# Reading a nanobody interface with an XRE family regulator

A lysine in a loop of the target stood out at this site, because aromatic side chains of the binder gathered around it. The target was a bacterial XRE family transcriptional regulator, and the binder was a nanobody. Every structure and binding outcome here was computed, with no measurement behind it.

Target sequence: MNMKVFFRNLIQRCTMTVNDAVAKRIAKLLAEKNMTQYRLEQLSGIQHGHMQWIMSGKSKTVTLSTVMMIAHGFGMTVLEFLNDDSFLYENLDVE

Starting nanobody: EVQLVESGGGLVQAGGSLRLSCVASGIILSRHINAWYRQPPGNERDWVATIIDDVSVYADSVKGRFTVSRDNAKNTLYLQMNSLEPEDTATYYCWDKDRAIWGQGTLVTVSS

Predicted complex (target, then binder):
């Protein structure tokens, strides 16, 4: 067995999905800005059911357009939103 | 046998508090994602709270009243429920994302 493949598989057992990283970033920003999820929904234009699907962890992935809308709702560029250690490749299960 | 077992439900008056526990058997709980859901009588199962690593996320209806936590040493997920309202009446379930399994549920009844 290739050692690189072995370590990758071991690391992926301990990682989160892209959706989970997005949900975590949202939760941090809501707390930091003292903002409700409802207010973010209003500012981003994301439907309540969709936001709840993201925040609950039921989804594995999230589209870039959705991330851009979320960042806009926080008054941020998408680059500023993604500037967090949760999005480092070694922390994510991207498959 | 692998399973999640919820406990701590019961009858409580409005304004009261309960602490629910979810103990995993035969597996180690996910270190990243666990959640609580609830099913009010005659209704669909609703999301309550999720714990992602060291960050907790709550449905707006319970934020400020409920706290989710995880004790990895005890292989246990907790839900502290304060300021309970009759609308919180439901069967509460824990969920482990990695294994996609549910517990059997624990009934919480909040009387006015």
């Amino acid at each position: 067995m290739n050692m690189k493949v072995f370590f990758r598989n071991l690391i992926q057992r301990c990682t989160m999905t892209v959706n989970d990283a997005v949900a975590k970033r949202i939760a941090k920003l809501l707390a930091e800005k003292n903002m409700t999820q409802y207010r973010l929904e209003q500012l981003s234009g994301i439907q309540h059911g969709h936001m709840q699907w993201i925040m609950s962890g039921k989804s594995k992935t999230v589209t870039l357009s959705t991330v851009m809308m979320i960042a806009h709702g926080f008054g941020m560029t998408v680059l500023e939103f993604l500037n967090d250690d949760s999005f480092l490749y070694e922390n994510l299960d991207v498959e | 046998e692998v399973q999640l077992v919820e406990s701590g439900g019961g009858l409580v008056q409005a304004g009261g508090s309960l602490r629910l526990s979810c103990v995993a058997s035969g597996i180690i709980l996910s270190r990243h994602i666990n959640a609580w859901y609830r099913q009010p009588p005659g209704n669909e199962r609703d999301w309550v709270a999720t714990i992602i690593d060291d960050v907790s996320v709550y449905a707006d209806s319970v934020k400020g009243r409920f706290t989710v936590s995880r004790d990895n040493a005890k292989n246990t997920l907790y839900l502290q429920m304060n300021s309970l309202e009759p609308e919180d009446t439901a069967t509460y379930y824990c969920w482990d994302k990695d294994r996609a399994i549910w517990g059997q549920g624990t009934l919480v009844t909040v009387s006015s």

Numbering runs sequentially along each chain, without an antibody scheme, and residues belong to the binder unless marked as the target's.

That lysine, target K58, lay against Y37, W95 and W102. K97 formed a salt bridge with target D20, while D53 and D54 paired with target K24. Each mutant was compared with the parent sequence, meaning the best design up to that point.

## 1. Positions 56 and 97

With S to G at position 56 and K to T at position 97, predicted binding deteriorated sharply. S56 had only grazed target A27, but K97 in CDR3 had paired with target D20 and hydrogen-bonded to the backbone of target G57 and S59. No reliable pose emerged, perhaps because threonine lacks lysine's reach and charge.

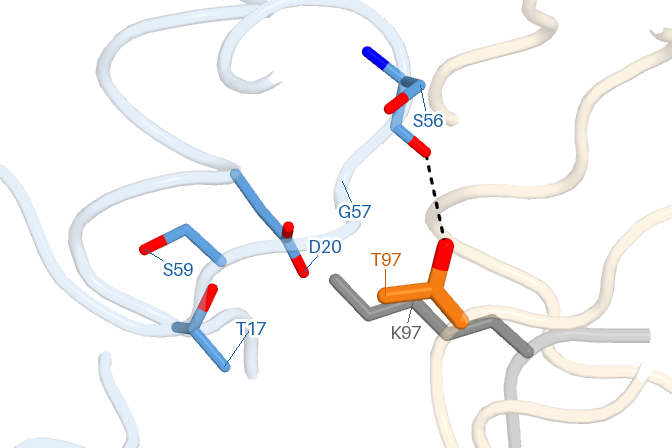
K to T at position 97, with the old side chain gray, the new one orange, and target residues including D20, G57 and S59 blue. These views use one predicted model apiece and draw its polar contacts as dashes; a bond that most other predictions lack is treated as absent in the text.

## 2. Positions 31 and 52

In brief, the prediction for R to V at position 31 with I to S at position 52 was far worse. R31 had brushed target C14, and I52 had rested against target A23 and K24. The mutant could not be placed confidently; a small, polar serine may have covered that helix poorly.

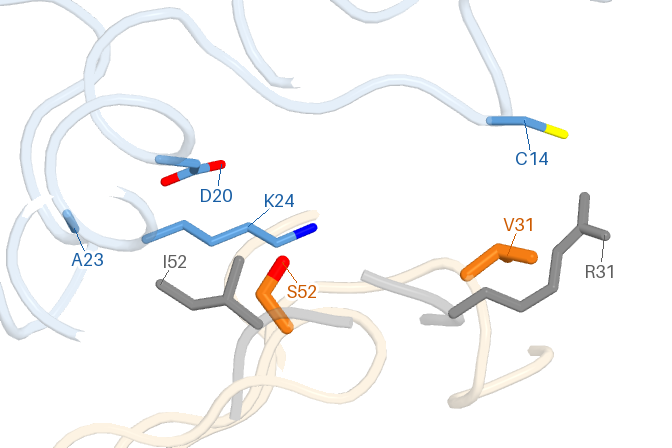
R to V at position 31 and I to S at position 52, overlaid on the parent pose near target C14, A23 and K24.

## 3. Positions 50 and 58

The mutations T to D at position 50 and Y to R at position 58 greatly reduced predicted affinity. T50 had hydrogen-bonded to the backbone of target S56, while Y58 had scarcely reached target Q37. The new pose was uncertain, but a charge so close to the target backbone was plausibly costly.

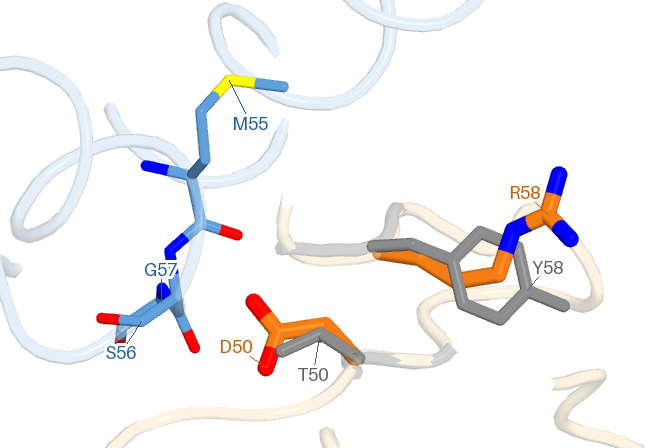
T to D at position 50 and Y to R at position 58, overlaid on the parent pose near target M55, S56 and G57.

## 4. Positions 53 and 58

The mutant with D to F at position 53 and Y to N at position 58 came out behind in predicted affinity. Phenylalanine could not reproduce the salt bridge from D53 to target K24. That offered a possible explanation, though no dependable pose supported it.

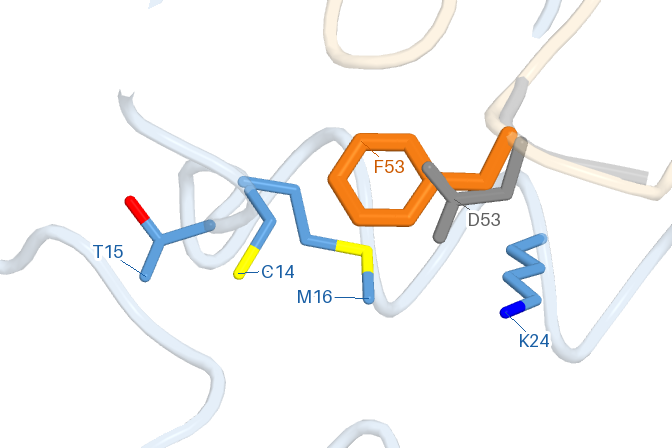
D to F at position 53, with target C14, T15, M16 and K24.

## 5. Positions 31 and 55

After R to L at position 31 and V to I at position 55, modelled binding fell steeply. V55 had lain against target K24 and K28, whereas R31 had been peripheral. The mutant had no trustworthy pose, and the old contacts did not explain so large a loss.

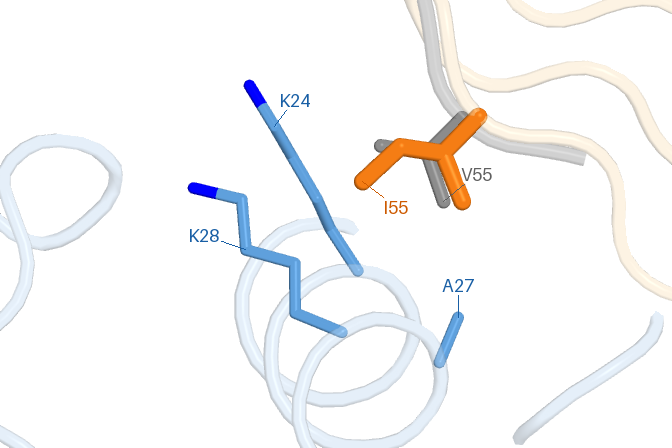
V to I at position 55, with target K24, A27 and K28.

## 6. Positions 52 and 53

The computed verdict on I to P at position 52 with D to G at position 53 was much worse. Both original side chains had engaged target K24, one by packing and the other by charge. Removing them together may explain why no convincing complex appeared.

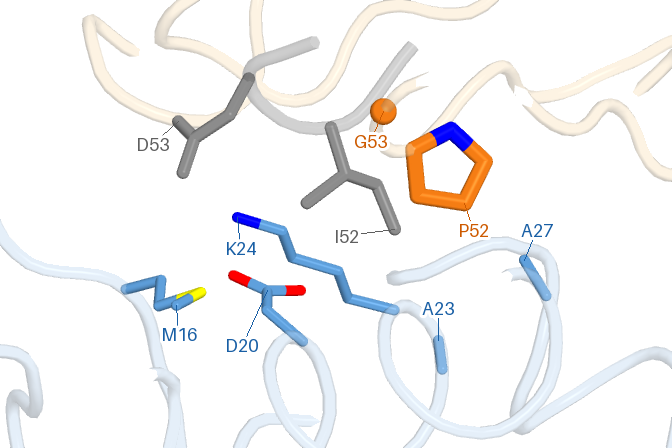
I to P at position 52 and D to G at position 53, with target D20, A23 and K24.

## 7. Positions 52 and 53 again

Changing I to V at position 52 and D to S at position 53 strongly lowered expected affinity. Valine kept the hydrophobic character with less bulk, and serine offered no charge to target K24. The pose was again unresolved, suggesting that this pair tolerated even mild changes poorly.

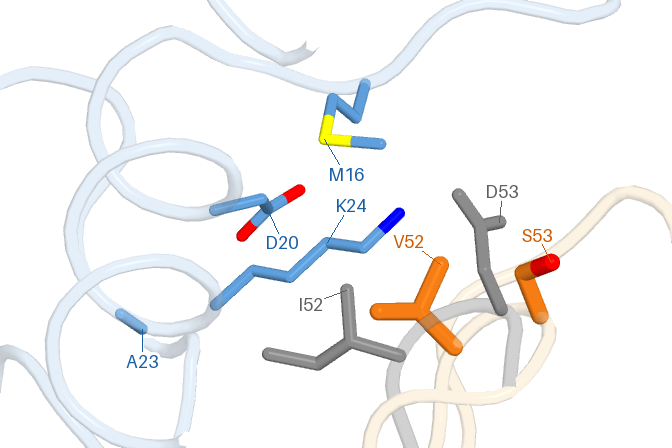
I to V at position 52 and D to S at position 53, overlaid on the parent pose near target D20, A23 and K24.

## 8. Positions 55 and 56

The mutant carrying V to E at position 55 and S to P at position 56 trailed the parent sequence in predicted affinity. Glutamate might have seemed suited to target K24 and K28, yet no reliable pose resulted. Lysine also has a long hydrocarbon stem, which valine may have matched better.

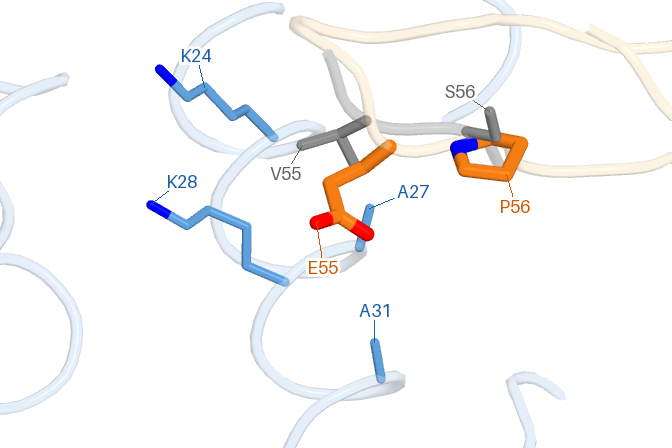
V to E at position 55 and S to P at position 56, with target K24, A27 and K28.

## 9. Positions 55 and 56 again

With V to P at position 55 and S to D at position 56, computed binding deteriorated greatly. The mutant's placement was uncertain. Losing valine's fit against target K24 and K28, or reshaping CDR2, could have contributed.

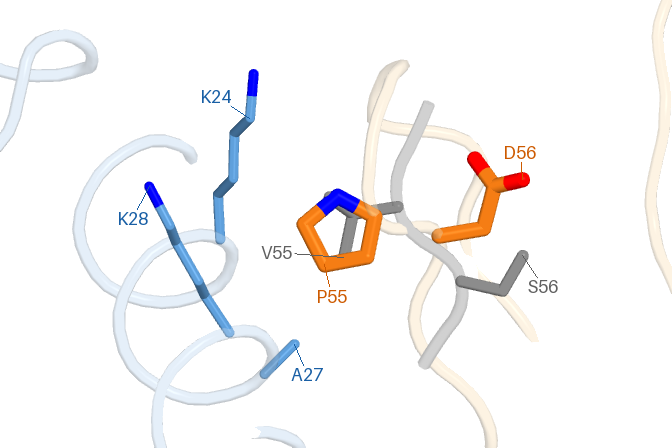
V to P at position 55 and S to D at position 56, with target K24, A27 and K28.

## 10. Positions 33 and 56

Summed up, I to T at position 33 with S to P at position 56 was predicted to be far better. I33 in CDR1 had simply leaned on target D20; threonine kept that contact and added a hydrogen bond, while P56, like serine, only grazed target A27. I52 and K97 gained packing against target D20, and K97 gained a hydrogen bond to target T17, although H32 lost its bond to the backbone of target C14.

A hydroxyl plausibly suited the aspartate better than a hydrocarbon did, and proline may have stiffened CDR2, but neither mutation was tested alone. Both entered the parent sequence.

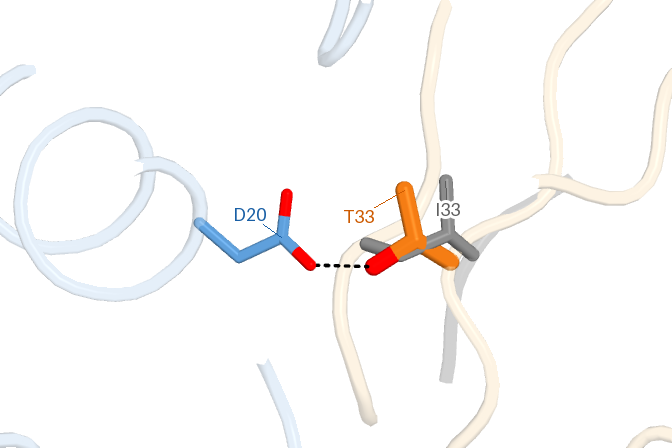
I to T at position 33, with target D20.

## 11. Positions 57 and 100

The mutations V to A at position 57 and A to D at position 100 enhanced predicted affinity. V57 had sat against target A27 and M55, which alanine touched only lightly. Position 100, previously without a steady contact, now just reached target K58. Charge attraction may have helped, though such faint contacts did not settle the cause. Both mutations were carried forward.

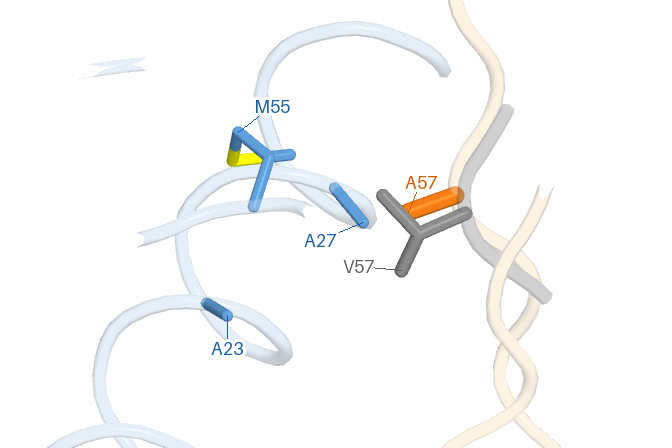
V to A at position 57, with target A23, A27 and M55.

## 12. Positions 95 and 97

The mutant with W to Y at position 95 and K to Y at position 97 came out far behind in modelled affinity. W95 had covered target G57 and K58, and K97 had linked target T17 and D20 to that same loop. No confident placement was found, possibly reflecting the smaller ring at 95, the missing charge at 97, or both.

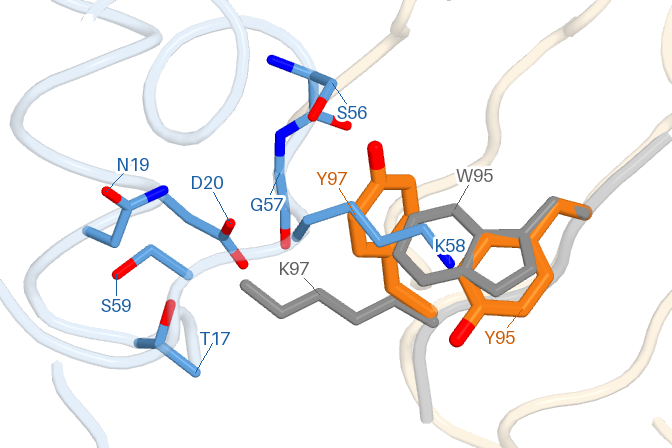
W to Y at position 95 and K to Y at position 97, overlaid on the parent pose near target D20, G57 and K58.

## 13. Positions 50 and 52

Following T to Y at position 50 and I to L at position 52, predicted binding weakened severely. T50 had fitted against target S56, and I52 against target D20, A23 and K24. Without a dependable pose, crowding by tyrosine and a mismatch in leucine's branching remained conjectures.

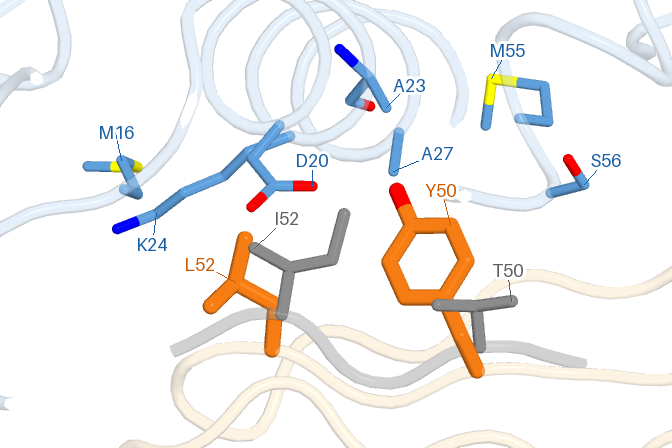
T to Y at position 50 and I to L at position 52, with target D20, A23, K24 and S56.

## 14. Positions 53 and 55

In short, D to Y at position 53 with V to L at position 55 was computed to be far worse. Tyrosine gave up the salt bridge to target K24 for glancing contact with target M16 and K24. Leucine retained packing against target K24 and K28 and added target A27. The extra hydrophobic contact apparently could not make up for the charge pair.

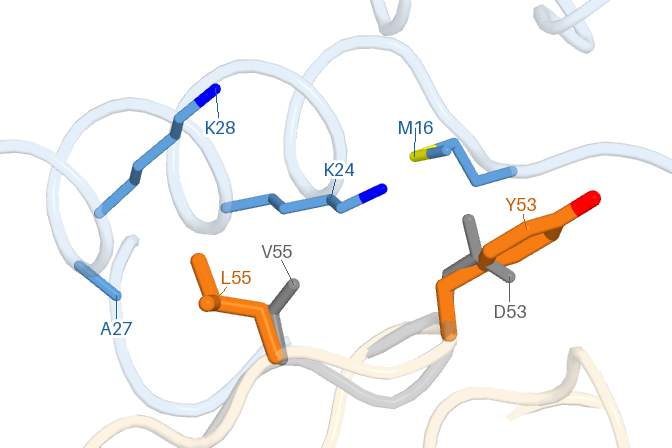
D to Y at position 53 and V to L at position 55, with target M16, K24, A27 and K28.

## 15. Positions 50 and 57

Changing T to L at position 50 and A to S at position 57 sharply reduced expected affinity. Leucine lay against target S56 and G57 but lost threonine's hydrogen bond, while serine's contacts stayed as faint as alanine's. Y37 gained a bond to the backbone of target S56, and W95 lost its packing against target K58. Together with the earlier mutants at 50, this suggested a preference for a small hydroxyl-bearing residue there.

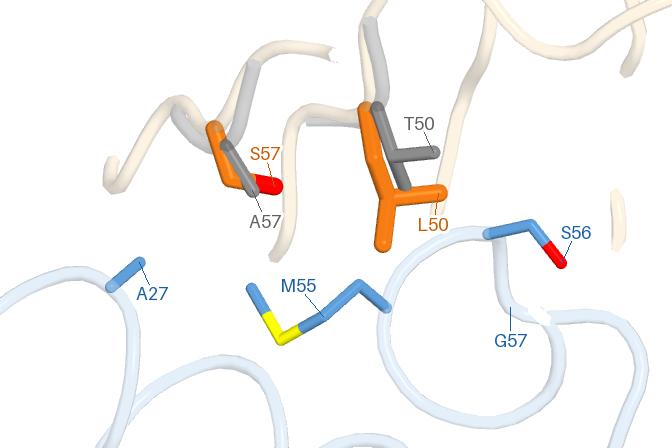
T to L at position 50 and A to S at position 57, with target A27, M55, S56 and G57.

## 16. Positions 55 and 100

The mutant bearing V to W at position 55 and D to L at position 100 fell behind in predicted affinity. Tryptophan extended valine's packing to target A27, but leucine lost the light contact with target K58, and D60 no longer rested against target Q37. Either the added bulk or the lost charge could have been responsible.

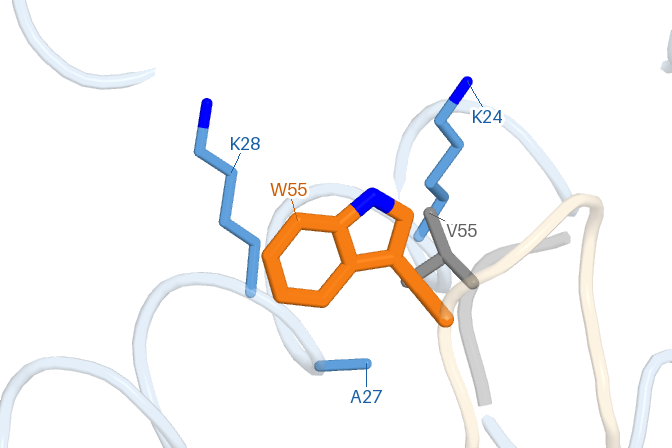
V to W at position 55, with target K24, A27 and K28.

## 17. Positions 56 and 97 again

With P to Y at position 56 and K to H at position 97, modelled binding deteriorated steeply. P56 had hardly met the target, whereas K97 had joined target D20 to the backbone of target G57 and S59. No reliable pose emerged; histidine, shorter and mostly neutral, probably could not maintain that link.

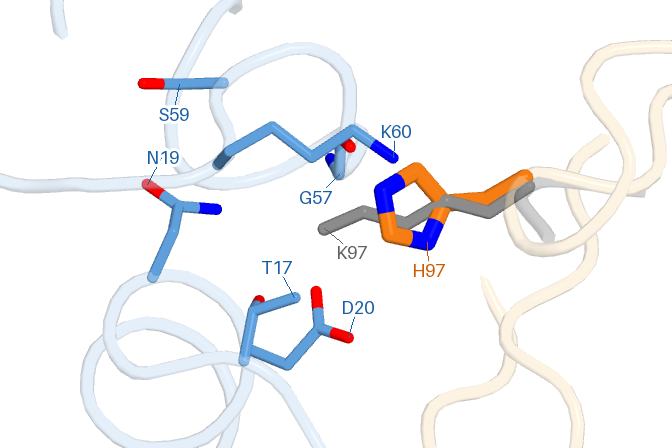
K to H at position 97, with target T17, D20, G57 and S59.

## The resulting design and what the target favored

The best design carried I to T at position 33, S to P at position 56, V to A at position 57 and A to D at position 100. It was predicted to bind far better than the start, with a confidently modelled interface.

Final nanobody: EVQLVESGGGLVQAGGSLRLSCVASGIILSRHTNAWYRQPPGNERDWVATIIDDVPAYADSVKGRFTVSRDNAKNTLYLQMNSLEPEDTATYYCWDKDRDIWGQGTLVTVSS

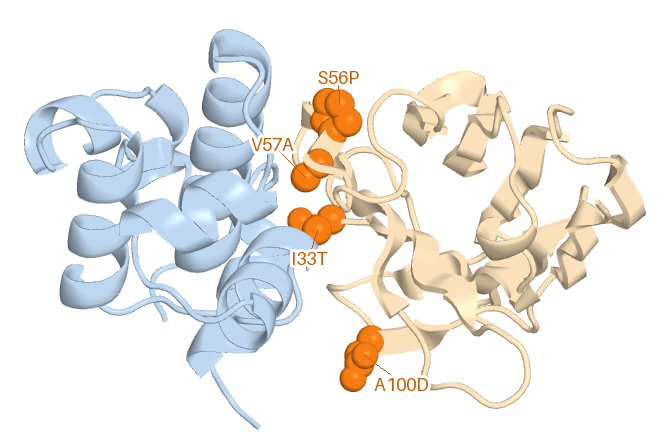
The whole final complex, with the target pale blue, the binder pale orange and the side chains that differ from the start as orange spheres.

The predictions favored polar partners for target D20: a hydroxyl at position 33 and a long, positive lysine at 97 that also reached the target's loop backbone. Around target K24, they favored an acid at 53 flanked by isoleucine at 52 and valine at 55. Threonine at 50 suited the backbone of target S56, and the aromatic W95 and W102 covered target K58. Proline at 56, alanine at 57 and aspartate at 100 were accommodated with little direct contact. Framework residues also took part, though they were never varied: W47 lay against target Q52, M55 and S56, and D60 hydrogen-bonded to the backbone of target Q37 and Y38.

Because mutations always came in pairs, these single-position preferences remained inferences. The predictions consistently disfavored mutants that removed the charge at 53 or 97, put bulk or charge at 50, or replaced I52 or V55, even with similar hydrophobic side chains.